# Fitting a nanobody to a TupA-like ATPgrasp

The surface this nanobody covers is a stretch of strand with its neighboring loops and helices, on the TupA-like ATPgrasp of Enterocloster clostridioformis. It offers a mix of nonpolar side chains, polar side chains and exposed backbone.

Target sequence: MSINKIANAIKKPRKILLYLSRPLESVGCFDWISDEHWIPIRYWLRMGKFPDLKNPYTYTEKLQWLKLHNRNPLYTKLVDKYEVKKFVESRIGAEYVITTLGIWDSFEDINFDSLPNQFVLKTTHDSGGIVICKDKSKFDMENARKVLSRSLKHNYYLRTGREWPYKNVKPRIMAEKYMEDTGTRELRDYKFFTFGGGGVQSIICCF

Starting nanobody (VHH): QVQLQESGGGLVQAGGSLRLSCAASGNISSIYTMGWYRQAPGKEREFVAAIYRSGGTNYADSVKGRFTISRDNAKNTVYLQMNSLKPEDTAVYYCASDSPRYWGQGTQVTVSS

Predicted structure:
Amino acid sequence: MSINKIANAIKKPRKILLYLSRPLESVGCFDWISDEHWIPIRYWLRMGKFPDLKNPYTYTEKLQWLKLHNRNPLYTKLVDKYEVKKFVESRIGAEYVITTLGIWDSFEDINFDSLPNQFVLKTTHDSGGIVICKDKSKFDMENARKVLSRSLKHNYYLRTGREWPYKNVKPRIMAEKYMEDTGTRELRDYKFFTFGGGGVQSIICCF
Amino acid sequence: QVQLQESGGGLVQAGGSLRLSCAASGNISSIYTMGWYRQAPGKEREFVAAIYRSGGTNYADSVKGRFTISRDNAKNTVYLQMNSLKPEDTAVYYCASDSPRYWGQGTQVTVSS
């Protein structure tokens, strides 16, 4: 945050509250506030007006309404990195998902002896907990512990605006087979879509 | 709790084959990985092979190409097919789970020259 942004925040009381609210939210100061009360306050801090949650009109208002009223338990499975693989496997087969090598509740539970020389460790509930091992003999164990353990404690739902699908994702560490896309010589996340409730077999690759 | 019971060990001549079985019972729905370890007299226990719920496998370099791990989900049993056995394969073979870790009692494999 530049000095000019700090000076502007001092001149606008809502901007001061916004800048103070971000670090306070990150450490959990607002965790006790219900979704029904926090979502409109958080929106106001960012947008300058309260959302109309009875008759949402704008795109951003409709997104807030969905957080409160579109609470399908299937969405929790789809945002869980392990459960989504099981879901995709059950619909279109195991050949369309990266091989899972294990899943654990904590870093200390991982049995590295059973893992191959190359693997990827990921937390299931969070986007930031990823560690790549290309050579097990050179693997930085202490860095992996820090990254993955910190990610396991991170509450994505409470820190990123109460997106309901993430609320009940169990934080776990999973291991996957290391995959390298030789066609581009880059490691890539491939994302798969299905369309329709029972039979869409379309696969969409995203970069 | 999970109980793991190995069977199929015994005496075999070099070049021969054995098939080990590991039957799992108890709360087995929580187990993701099953594997085999071995411990020769006076040596540390070493990894032999693993099979993941996804069907993927991993082998120690010393057994790659000679040993095959497989799973029968209907019987909750993991197998280790050991071919082209050598005297250095002589050890107690242990079945183990991962996530969480449980150990079997072990089965003796002896390969005579």

Every structure here is computed, so every effect on binding is a prediction rather than a measurement. Numbering runs sequentially along each chain, following no antibody scheme, and residues belong to the binder unless marked as the target's. Each candidate is made from, and compared with, the best design so far, called the parent.

## 1. Y52->I

Problem: In CDR2, Y52 rests against target L101 and hydrogen-bonds to the backbone of target S114. Does Y52->I make the nanobody a weaker binder?

Solution: Yes, far weaker by prediction, with no reliable bound arrangement. Isoleucine is nonpolar, but probably lacks the reach to replace the ring, and it has no hydroxyl. The parent stays.

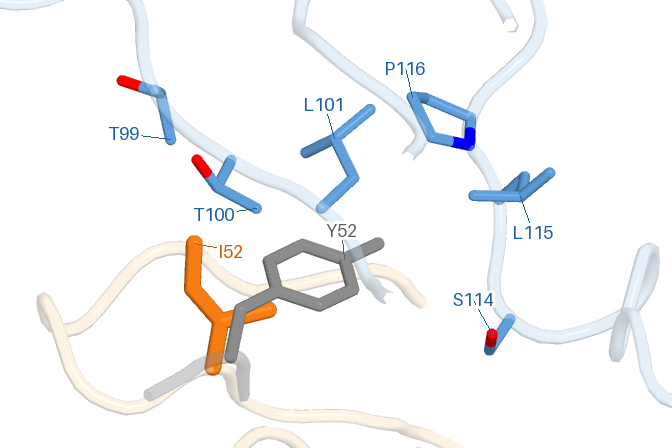
Y52->I near target L101 and S114, with the old side chain gray, the new one orange and target residues blue. Each close-up shows one of several predicted models, with close polar atoms joined by dashes; only those that persist from model to model count as bonds in the text.

## 2. Y52->S

Problem: Serine keeps a hydroxyl, the group Y52 offers to target S114, but drops the ring that meets target L101. Is Y52->S bad news for binding?

Solution: Yes, predicted binding suffers badly, and the parent stands. No convincing complex emerges, likely because a hydroxyl on so short a side chain cannot span the same gap.

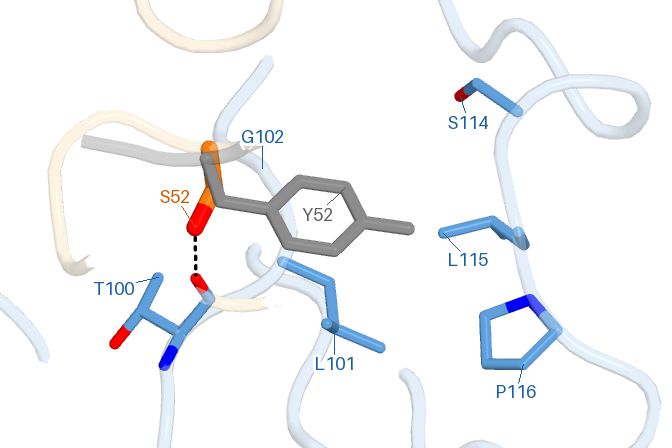
Y52->S beside target L101, S114 and P116.

## 3. Y32->F/S99->P

Problem: Y32 in CDR1 lies against target Y82 and T100 through I103, and hydrogen-bonds to the target T100 backbone. S99 in CDR3 hydrogen-bonds to target W104 and the target I103 backbone. Would Y32->F/S99->P lose grip?

Solution: Yes, its modelled grip loosens greatly, and the pair is dropped. The nanobody has no dependable placement. Two hydroxyls and a backbone NH disappear together, so neither substitution can take the blame alone.

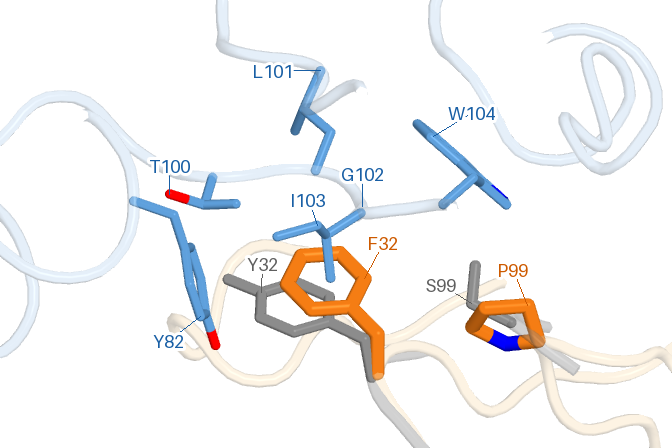
Y32->F/S99->P laid onto the parent's pose, with target Y82, T100, I103 and W104.

## 4. D98->G

Problem: D98 in CDR3 hydrogen-bonds to target W104, N111 and S114. What does D98->G do to the strength of the complex?

Solution: It is predicted to weaken it severely, leaving the binding position uncertain. Glycine removes the carboxylate and may also make the loop floppier. D98 stays.

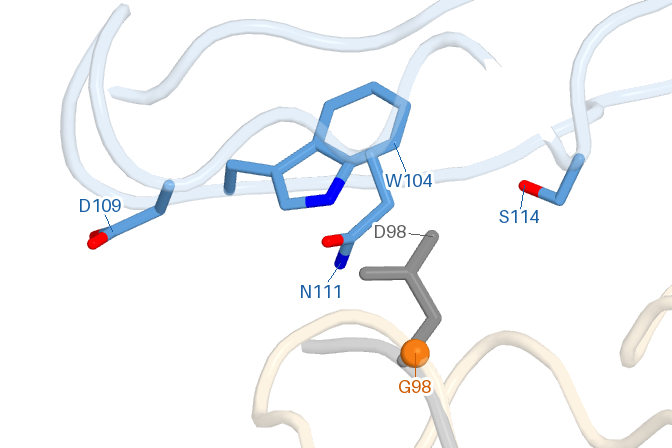
D98->G among target W104, N111 and S114.

## 5. Y32->R/S54->T

Problem: Y32 and the CDR2 residue S54 both hydrogen-bond to the backbone of target T100. Is Y32->R/S54->T an improvement?

Solution: No, it is a large predicted regression and is discarded. With no trustworthy complex to inspect, the cause could be arginine's charge beside a partly nonpolar strand, threonine's extra methyl, or both.

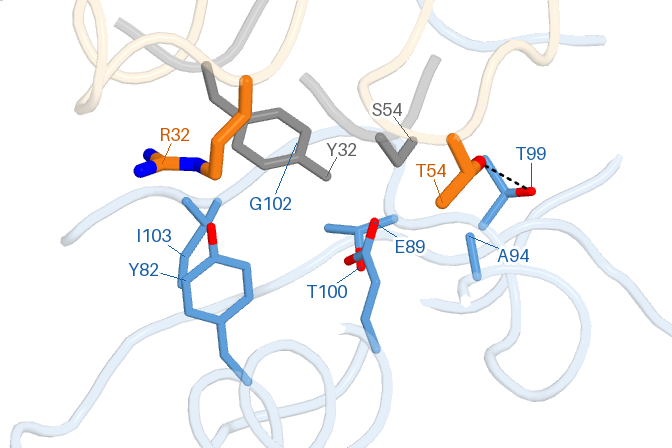
Y32->R/S54->T with target Y82, T99 and T100.

## 6. N58->R

Problem: N58 in CDR2 hydrogen-bonds to the backbone of target S114 and L115 and leans on target P116. What would you expect N58->R to do to binding?

Solution: Probably weaken it greatly, as the candidate finds no clear seat in the model. A short amide seems suited to this backbone, where long, charged arginine may overshoot. N58 is retained.

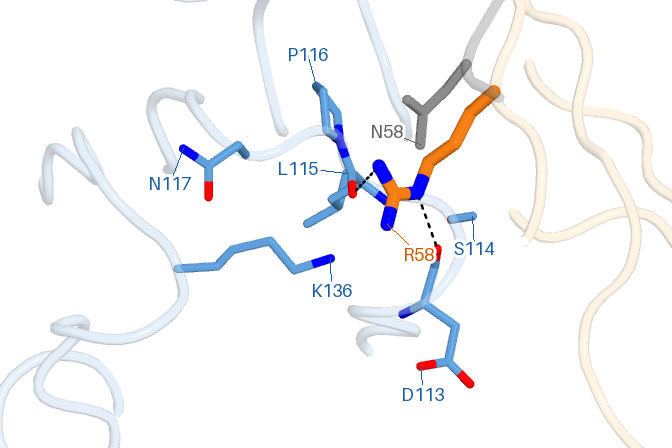
N58->R next to target S114, L115 and P116.

## 7. R101->S

Problem: R101 in CDR3 touches target N111 and hydrogen-bonds to it. Does R101->S make a weaker binder?

Solution: Yes, predicted binding is weaker, so the parent remains. Serine makes no lasting contact, D98 loses its bonds to target N111 and S114, and Y32 comes off target L101. Arginine's length may help steady this edge.

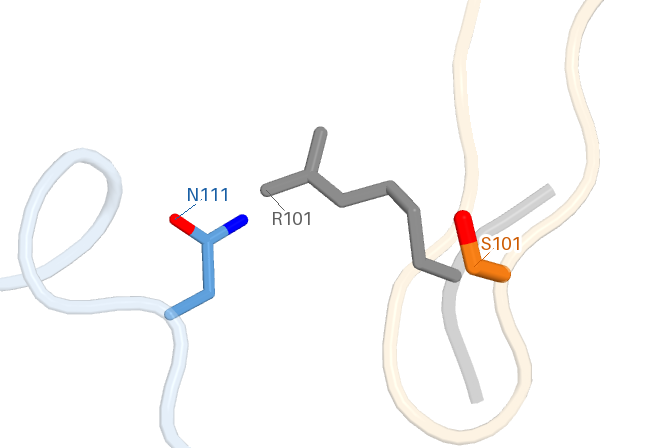
R101->S beside target N111.

## 8. S54->N

Problem: S54 hydrogen-bonds to the backbone of target T100. Is S54->N bad news for binding?

Solution: No, the news is neutral: computed binding is about the same, and the parent is kept. Asparagine gives up the bond but settles against target T99, apparently an even trade.

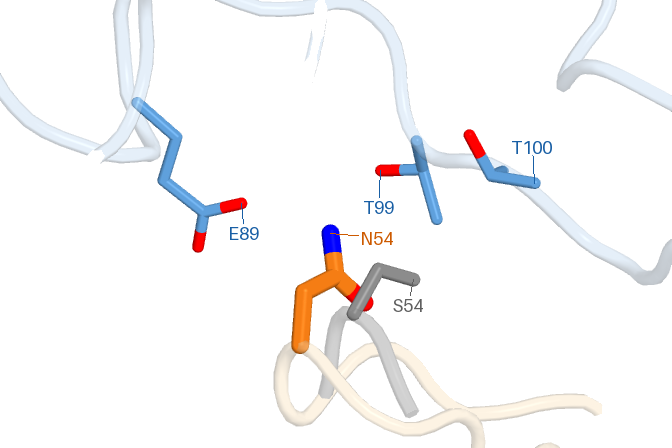
S54->N with target E89, T99 and T100.

## 9. Y32->N

Problem: Y32 spreads over target Y82 and T100 through I103 while bonding to the target T100 backbone. Would Y32->N lose grip?

Solution: No, its predicted grip tightens, and it becomes the parent. N32 keeps the backbone bond without the ring's packing, and Y52 gains contact with target T99. Meanwhile D98 loses its bonds to target N111 and S114, and R101 eases off target N111. The contacts do not readily explain the gain, though a smaller residue may let CDR2 sit better.

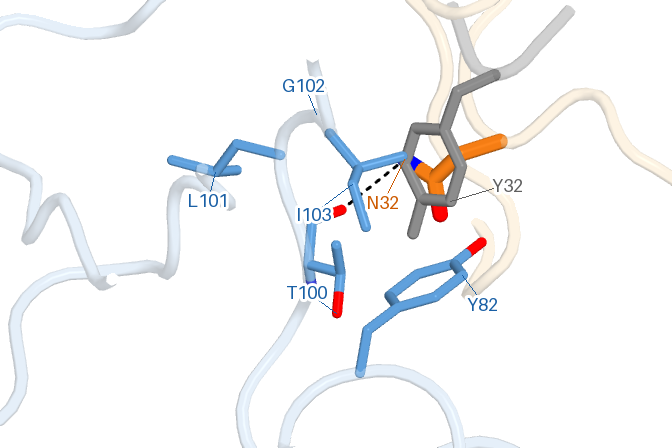
Y32->N against target Y82, T100 and I103.

## 10. S99->P

Problem: In the new parent, S99 touches target I103 and hydrogen-bonds to its backbone. What does S99->P alone do to the strength of the complex?

Solution: It weakens the modelled complex sharply, leaving no credible docking, and is set aside. Proline cannot donate a hydrogen bond and restricts the loop, which this parent seems unable to accommodate.

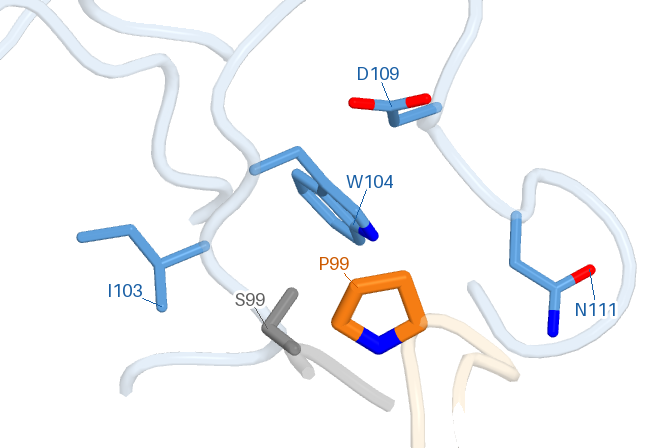
S99->P laid onto the parent's pose, near target I103 and W104.

## 11. D98->L/R101->Y

Problem: D98 now hydrogen-bonds to target W104 and contacts target N111, which R101 only grazes. Does D98->L/R101->Y improve binding?

Solution: No, the prediction is a steep regression with no settled complex, and the parent holds. Two bulky, largely nonpolar side chains may suit these hydrogen-bonding partners poorly, but their effects cannot be separated.

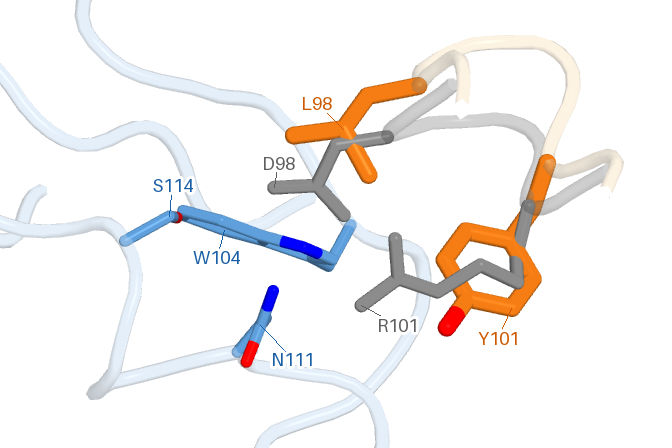
D98->L/R101->Y laid onto the parent's pose, with target W104, N111 and S114.

## 12. R53->K/G56->F

Problem: In CDR2, R53 just brushes target Y82, K86 and E89, while G56 has no consistent partner. What would you expect from R53->K/G56->F?

Solution: Stronger binding is predicted, and both substitutions go forward. F56 lies across target T99, L101, P116 and K177, S54 gains packing against target T99, and K53 holds no regular contact. The ring plausibly helps by covering unused nonpolar surface, although neither substitution is tested alone.

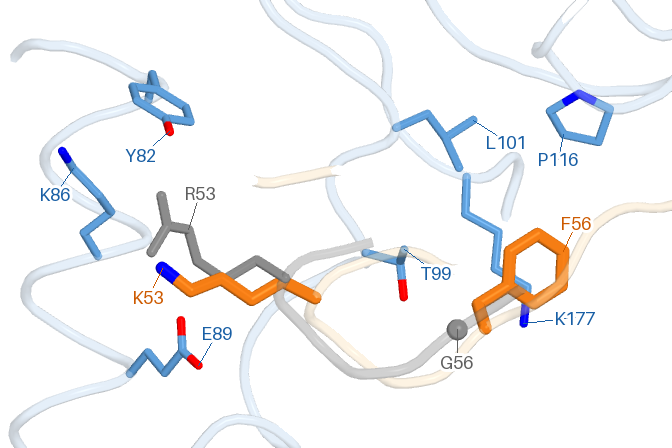
R53->K/G56->F with target E89, T99, L101, P116 and K177.

## 13. R101->N

Problem: In this parent, R101 again rests on target N111. Does R101->N make a weaker binder?

Solution: Yes, weaker in the model, so arginine stays. Asparagine has no stable contact, and F56 slips off target T99. As with serine, a shorter side chain seems unable to support this edge.

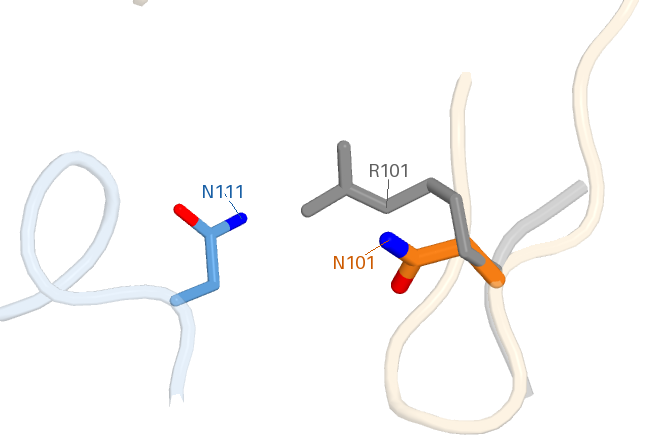
R101->N beside target N111.

## 14. N32->Y/F56->E

Problem: N32 bonds to the target T100 backbone, and F56 covers target T99, L101, P116 and K177. Is N32->Y/F56->E bad news?

Solution: Yes, predicted binding suffers, and the parent is unchanged. Y32 keeps the backbone bond and regains some packing. E56 hydrogen-bonds to target T99 and forms a salt bridge with target K177, but leaves target L101 and P116, while S54 loses hold of target T99. The new polar contacts may not repay the lost ring, though tyrosine at 32, already less favored than asparagine, could also account for the drop.

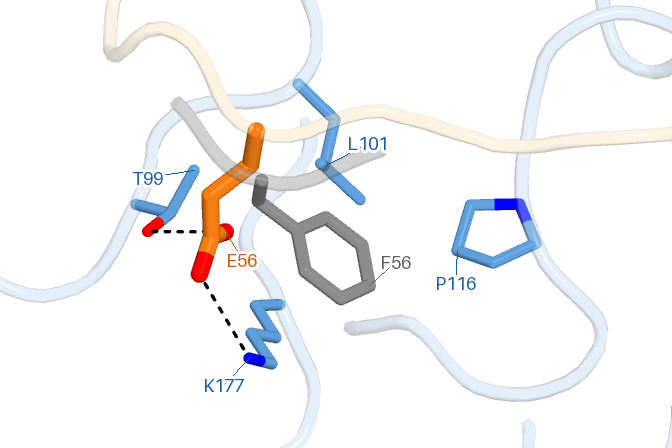
F56->E among target T99, L101, P116 and K177.

## 15. N32->F/S99->P

Problem: N32 bonds to the target T100 backbone, and S99 to target W104 and the target I103 backbone. Would N32->F/S99->P lose grip?

Solution: Yes, its computed grip loosens drastically, and it is not kept. No well-defined complex remains, perhaps because two polar attachments to the same stretch of target go with nothing to compensate.

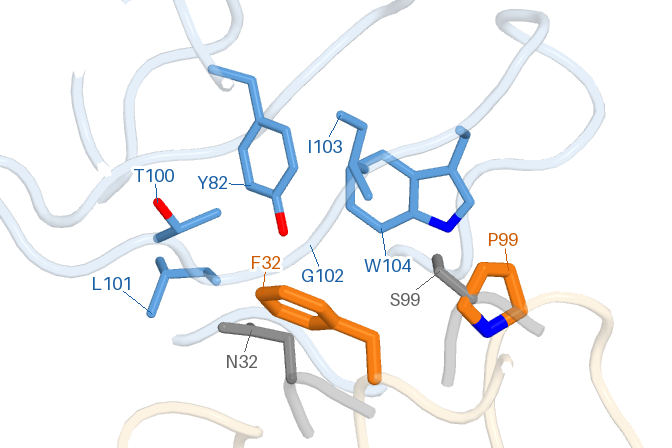
N32->F/S99->P near target T100, I103 and W104.

## 16. S54->Q/S99->P

Problem: S54 touches and hydrogen-bonds to target T99, while S99 bonds to target I103 and W104. What does S54->Q/S99->P do to the strength of the complex?

Solution: It is predicted to strengthen it, and this candidate becomes the parent. The nanobody shifts. Q54 keeps the bond to target T99 and reaches target A94, K53 forms a salt bridge with target E89, and P99 rests on target I103 without serine's bonds. T33 and Y52 lose their backbone bonds to target L101 and S114, respectively.

Every earlier candidate with this proline fares badly, so context appears to matter. The shifted position and added CDR2 contacts may accommodate it, but the credit belongs to the pair.

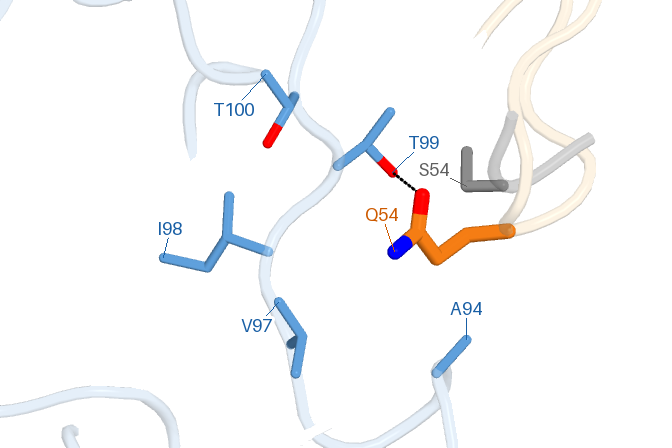
S54->Q with target A94, T99 and T100.

## 17. Y52->T

Problem: Y52 now lies against target T99 and L101, without its former hydrogen bond. Is Y52->T an improvement?

Solution: No, it is a major predicted regression with no reliable placement, and tyrosine stays. Together with isoleucine and serine, threonine suggests that the large ring itself matters here.

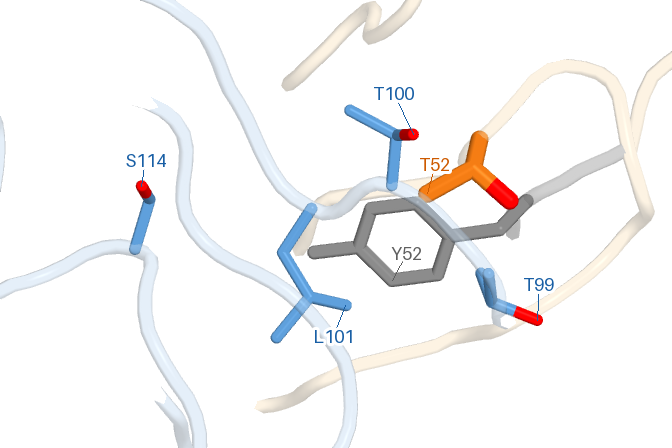
Y52->T beside target T99, L101 and S114.

## The resulting design

The best design overall is candidate 16, which carries Y32->N/R53->K/S54->Q/G56->F/S99->P. Its predicted binding is far better than the starting nanobody's, though confidence in the modelled interface is moderate.

Final sequence: QVQLQESGGGLVQAGGSLRLSCAASGNISSINTMGWYRQAPGKEREFVAAIYKQGFTNYADSVKGRFTISRDNAKNTVYLQMNSLKPEDTAVYYCASDPPRYWGQGTQVTVSS

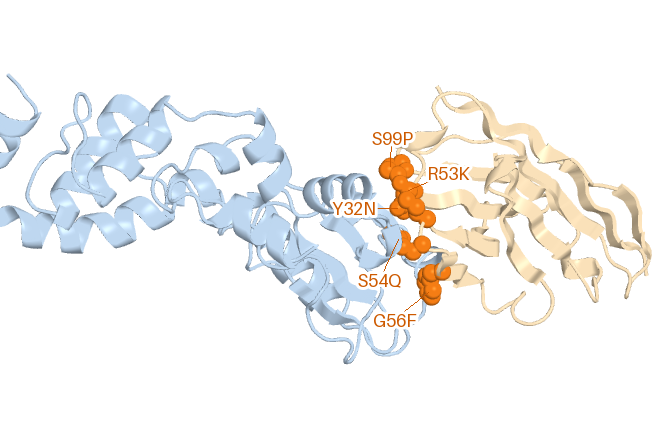
The whole final complex, with the target pale blue, the binder pale orange and side chains that differ from the start as orange spheres.

## What does this target want from a binder?

The predictions favor an interface carried mainly by CDR2. Aromatic rings at 52 and 56 cover the patch around target T99 and L101, and a short amide at 58 meets the target S114 backbone. In the final arrangement, glutamine at 54 bonds to target T99, lysine at 53 pairs with target E89, and framework F47 rests on target D113 and S114.

In CDR1, the predictions prefer asparagine to tyrosine at 32, keeping the bond to the target T100 backbone with less bulk. In CDR3, they favor retaining D98 and R101, even though neither is a steady contact in the final model. Proline at 99 sits against target I103, but is favored only in the company of Q54.

They argue against smaller, nonaromatic residues at 52, arginine at 58, glycine at 98 and short polar residues at 101. They also caution against judging a design by one attractive contact: a candidate can gain a salt bridge and still be predicted to bind worse, or shed hydrogen bonds and be predicted to bind better.